# Side-chain preferences at the interface with a Pseudomonas DUF1311 protein

The target was a DUF1311 domain-containing protein from Pseudomonas.

Target sequence: MKMHFKLPLIALSMAACLSANADDSAIIGKECAASNSCVTQTLKDFYAKILPMKLTPAITLTDFNIQQDISVASVLLTQTREQLIETPAEARELSATLDQYAKQMTCGVSQGIEQYYLRTGGQIIWKYYFSDGEYFDSRAFSGCN

Starting minibinder sequence: MEDSSKSLLILAFLNKLAPVLSFSYNIYMQLMSFANKNPEEAKEPIEEFIEWQEEFIEKFKEFIEEILEE

All structures and binding effects described here are model predictions, and experiments might show otherwise.

## Contacts along the two binder helices

The first variant, Lys16 to Trp with Tyr25 to Ser, was a poorer predicted binder than the starting design, which remained the reference. In the first helix, Lys16 had formed a salt bridge with target Glu114 and a hydrogen bond to the backbone of target Met105. Tryptophan reached target Ile50 and Met53 but made neither polar interaction, a plausible cost. Position 25 had no lasting contact in either form.

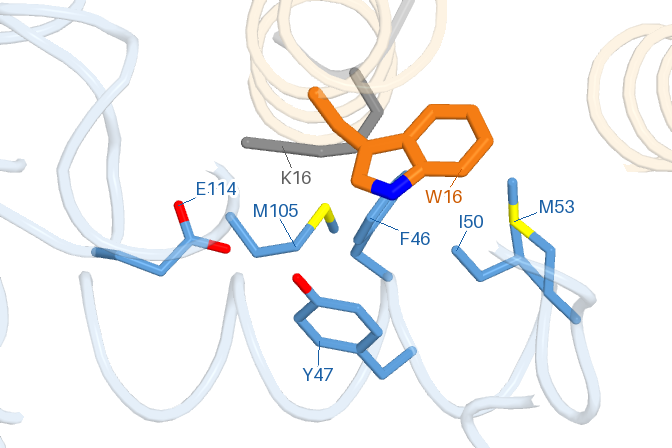
Lys16 to Trp near target Phe46, Met105 and Glu114, with the old side chain gray, the new one orange and target residues blue. Here and below, any dashes link polar atoms that lie close in one sampled model; the text goes by what most predictions agree on, which may be fewer bonds.

Gln30 to Val with Phe56 to Trp was also expected to hurt. Gln30 had only grazed the target, and valine made no persistent contact. In the second helix, Trp56 stayed against target Met53 and added a hydrogen bond to the backbone of target Lys54. The binder shifted, however, and its Glu66 stopped packing against target Lys49.

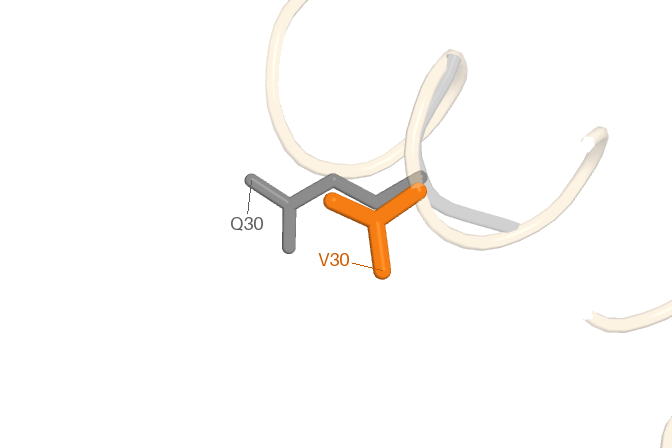
Gln30 to Val, with the old binder superimposed on the new pose and no target residue near enough to draw.

Phe23 to Tyr with Pro45 to Tyr was predicted to diminish binding. Tyr23 gained a hydrogen bond to the backbone of target Tyr101 but left target Met105, while position 45 exchanged target Phe5 for Met3. The new polar contacts may not have repaid the lost hydrophobic packing.

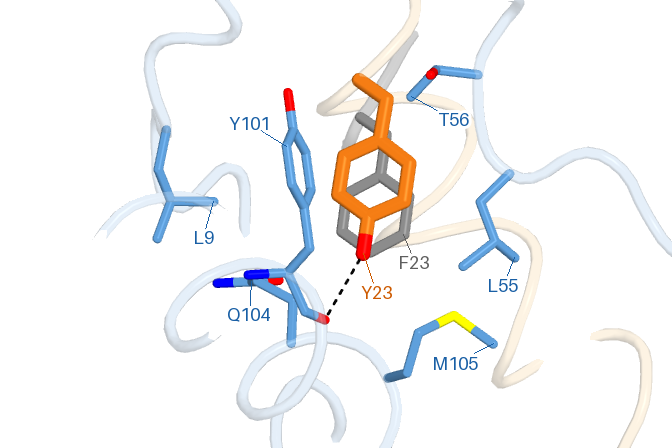
Phe23 to Tyr among target Leu55, Thr56, Tyr101, Gln104 and Met105.

A variant carrying Leu9 to Ala and Pro45 to Glu was predicted to bind worse. Leu9 had rested against target Asp45, Phe46 and Lys49, and alanine was apparently too short to do so. Glu45 kept target Phe5 and added His4, while binder Asn15 lost its hydrogen bond to the backbone of target Ile113.

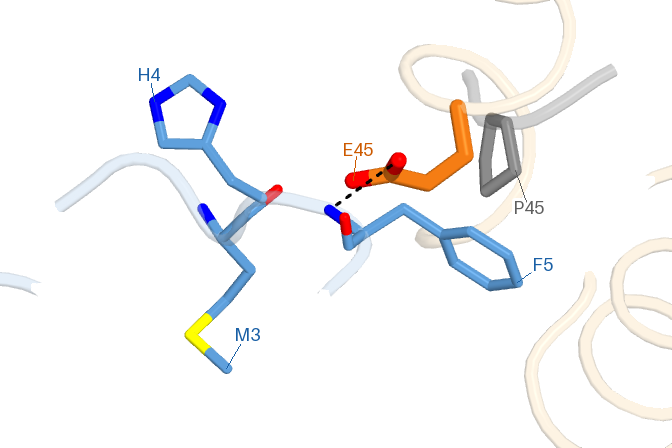
Pro45 to Glu beside target Met3, His4 and Phe5.

Ser22 to Thr with Lys59 to Tyr was predicted to be harmful. Thr22 picked up a contact with target Gln104. Lys59 had donated hydrogen bonds to the backbone of target Ile50 and Pro52, and tyrosine kept only the first while leaning on target Met53. A flexible amine may suit these carbonyls better than a rigid phenol.

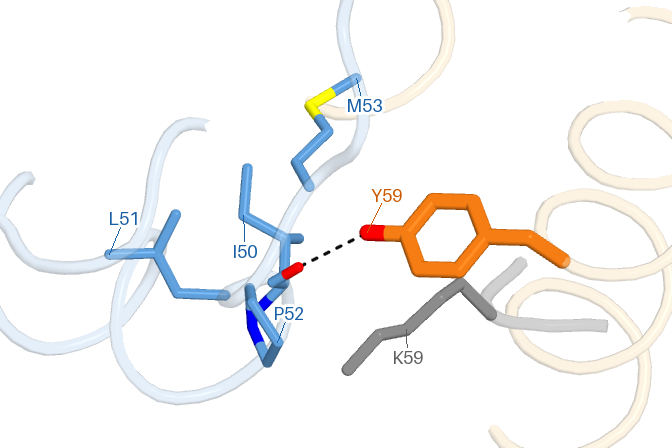
Lys59 to Tyr beside target Ile50, Pro52 and Met53.

## The N-terminal end of the first helix

Leu14 to Arg was predicted to boost binding and became the reference. Leucine had made no sustained contact, whereas arginine formed a salt bridge with target Asp24. The binder also repositioned, so that its Ser4 met target Thr42 and hydrogen-bonded to target Asp45. The long, positive side chain probably helped both by pairing with the acid and by reseating this end of the helix.

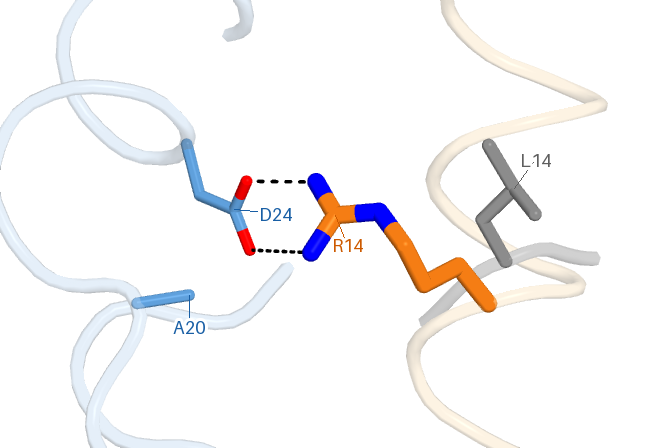
Leu14 to Arg near target Ala20 and Asp24.

Leu8 to Ile with Leu9 to Gln was expected to hurt greatly. Position 8 moved from target Glu31 to Asp45 and Phe46, which binder Leu9 had previously covered, and Gln9 touched target Lys49 instead. Binder Ser4 lost its hold on target Thr42 and Asp45. Branching near the backbone at position 8, polarity at position 9, or both may have unseated the helix.

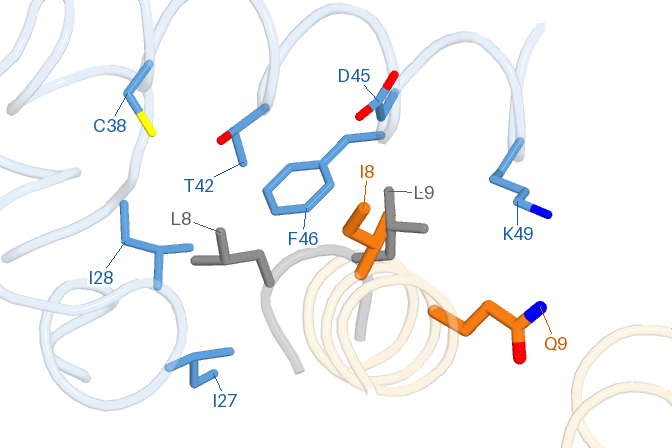
Leu8 to Ile and Leu9 to Gln near target Ile28, Thr42, Asp45, Phe46 and Lys49.

## The periphery and center of the interface

Glu48 to Gln with Phe49 to Thr, both in the second helix, gave a far poorer predicted binder. Glu48 had brushed target Phe5 and Pro57, and glutamine settled against target Leu7. Phe49 had no stable target contact and threonine only faint ones, yet the binder moved and its Ser4 disengaged. The aromatic ring may have supported the binder's own fold.

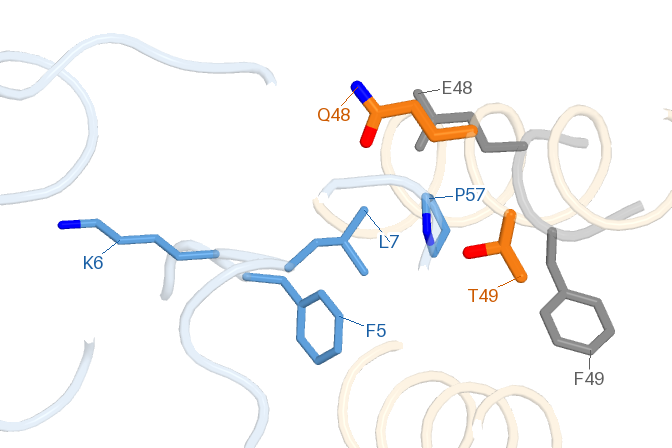
Glu48 to Gln and Phe49 to Thr near target Phe5, Leu7 and Pro57.

Tyr25 to Leu with Glu41 to Ala was likewise predicted to bind much worse. Neither position held a consistent target contact before or after. The binder shifted and again lost its Ser4 interactions, but the contacts did not reveal why.

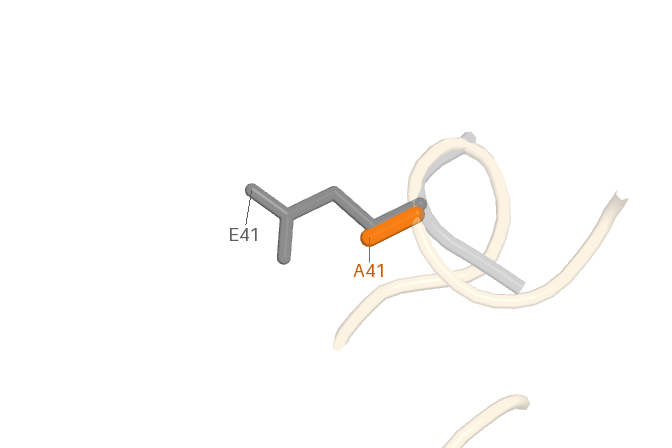
Glu41 to Ala, with the old binder overlaid on the new pose and no target residue within drawing range.

Pro19 to Lys was predicted to diminish binding sharply. Lysine kept proline's contacts with target Gln104 and Met105 and added Gly108, but the binding geometry changed and binder Ser4 let go. Proline tends to bend a helix, and that shape may have helped both ends meet the target.

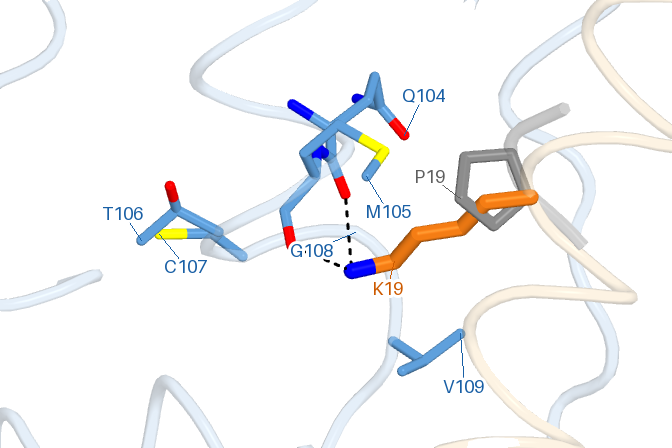
Pro19 to Lys beside target Gln104, Met105 and Gly108.

Lys16 to Ile with Phe63 to Glu was predicted to be very harmful. Like tryptophan, Ile16 made hydrophobic contacts but no bond to target Glu114 or the Met105 backbone. In the second helix, Phe63 had lain against target Phe46 and Lys49, whereas glutamate touched only target Ile50. Both changes plausibly mismatched their surroundings, and the Ser4 contacts were lost as well.

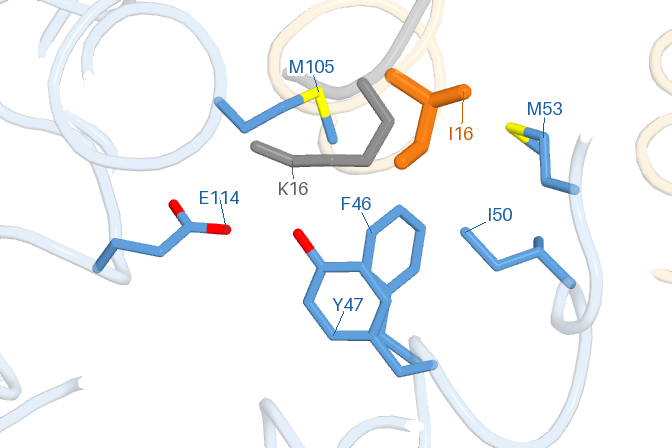
Lys16 to Ile among target Phe46, Tyr47, Ile50, Met53 and Glu114.

Asn15 to Trp with Phe63 to Asp was also expected to hurt severely. The complex could not be modelled reliably, so the new contacts were unknown. Asn15 had hydrogen-bonded to target Asp24 and the backbone of target Ile113, a role that a bulky indole would probably fill poorly. Aspartate again replaced an aromatic partner of target Phe46 with a charge.

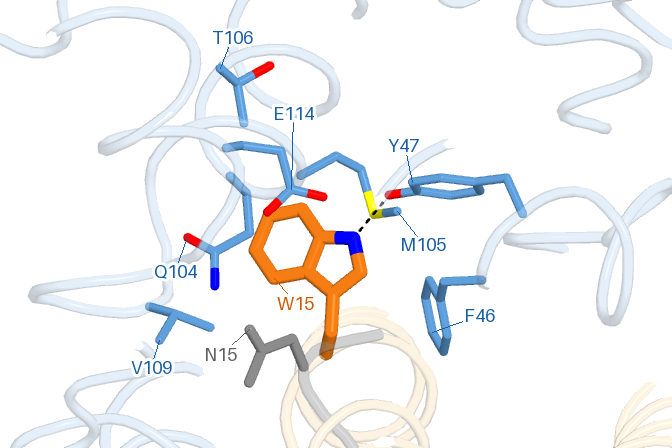
Asn15 to Trp near target Phe46, Met105, Val109 and Glu114.

Tyr25 to Asn was predicted to be harmless but offered no clear gain, and the reference was kept. Neither side chain engaged the target persistently. Tyrosine thus seemed dispensable, which cast suspicion on the mutations earlier paired with this position, although serine and leucine were never tested alone.

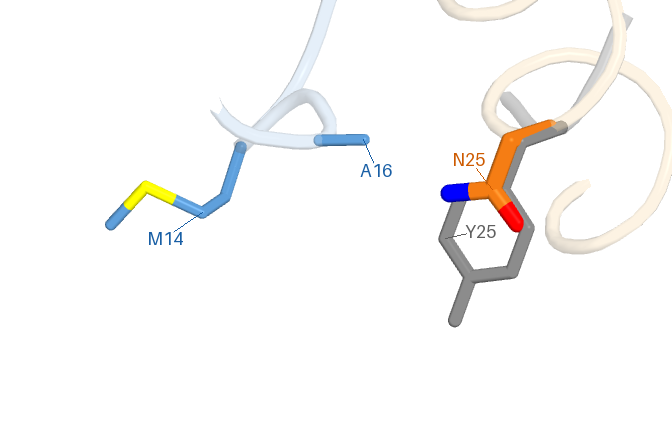
Tyr25 to Asn near target Met14 and Ala16.

Glu48 to Gln on its own left predicted binding essentially unchanged and was not retained. Both side chains only skimmed target Pro57 and the target's N-terminal segment. The earlier large loss therefore probably arose from Phe49 to Thr, alone or in combination.

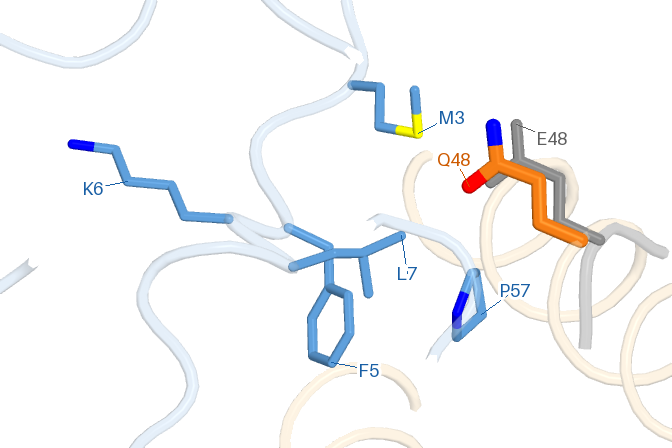
Glu48 to Gln near target Met3, Phe5 and Pro57.

## The surface around target Ile113 and Glu114

Lys16 to His with Ser24 to Gly was a better predicted binder and became the reference. Histidine gave up lysine's salt bridge and its hold on target Met105, but stayed against target Phe46 and hydrogen-bonded to target Tyr47 and Glu114. A small polar ring may suit this partly aromatic, partly acidic site. Position 24 had no lasting contact before or after, but glycine could have altered the helix, so neither mutation could be credited alone.

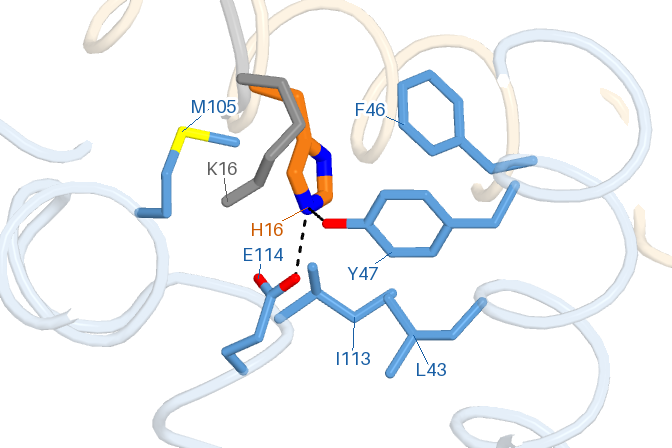
Lys16 to His among target Phe46, Tyr47, Met105 and Glu114.

Pro19 to Lys with Trp52 to Phe was predicted to bind worse. Lys19 formed a salt bridge with target Glu114, while binder His16 lost its hydrogen bonds to that residue and to target Tyr47, suggesting competition for the acid. In the second helix, Phe52 preserved the packing along target Lys54 to Pro57 but, lacking the indole nitrogen, dropped the hydrogen bond to the Lys54 backbone.

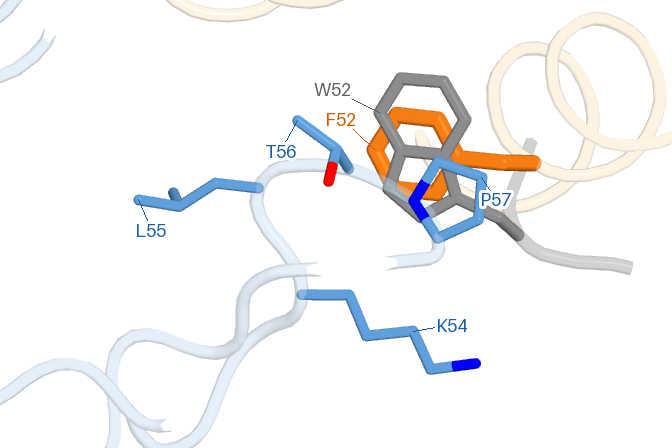
Trp52 to Phe against target Lys54, Leu55, Thr56 and Pro57.

Leu11 to Ala was predicted to be harmful. Leucine had spanned target Asp24, Ile27, Ile28 and Ile113, whereas alanine reached only Ile27 and Ile28. The binder shifted and its Ser4 contacts were partly lost, suggesting that this hydrophobic patch needed the larger side chain.

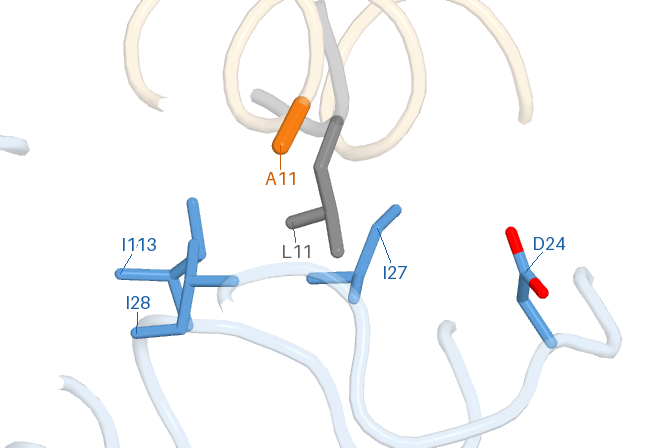
Leu11 to Ala among target Asp24, Ile27, Ile28 and Ile113.

## The resulting complex

The best design carried Leu14 to Arg, Lys16 to His and Ser24 to Gly. It was predicted to bind far better than the starting design, and its interface was modelled with confidence.

Final sequence: MEDSSKSLLILAFRNHLAPVLSFGYNIYMQLMSFANKNPEEAKEPIEEFIEWQEEFIEKFKEFIEEILEE

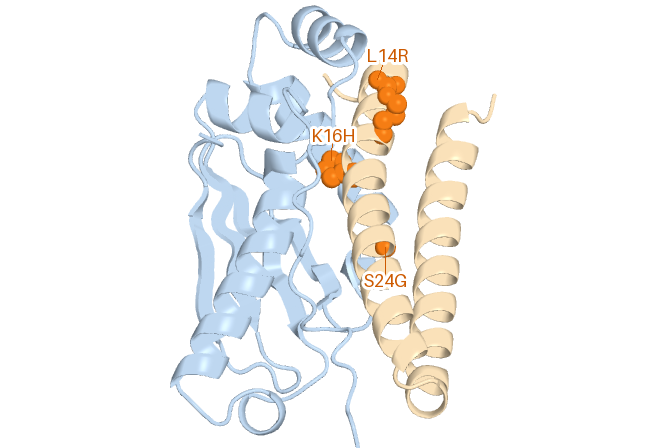
The final complex, with the target pale blue, the binder pale orange and the side chains that differ from the start as orange spheres.

## What the target wants from a binder

The predictions favored a first helix with well-placed polar groups among hydrophobic ones. The clearest single-mutation evidence supported a positive Arg14 opposite target Asp24, a full-sized Leu11 against target Ile27, Ile28 and Ile113, and proline rather than lysine at position 19. The best design also used Asn15 to bond with target Asp24 and Ile113, His16 (introduced with Gly24) to bond with target Tyr47 and Glu114, and Phe23 against target Leu55, Tyr101 and Met105. Ser4 held target Thr42 and Asp45, contacts that often vanished in much poorer predicted binders.

On the second helix, where the evidence came from paired mutations, the predictions favored Trp52 along target Lys54 to Pro57, Lys59 at the backbone of target Ile50 and Pro52, and an aromatic Phe63 against target Phe46.

They argued against hydrophobic replacements at position 16, bulk at 15, acids at 63, and disturbing Leu8, Leu9 or Phe49, although these changes were not isolated. Asn25 and Gln48 were tolerated. Added contacts were no guarantee of better predicted binding, particularly when established hydrogen bonds were lost in exchange.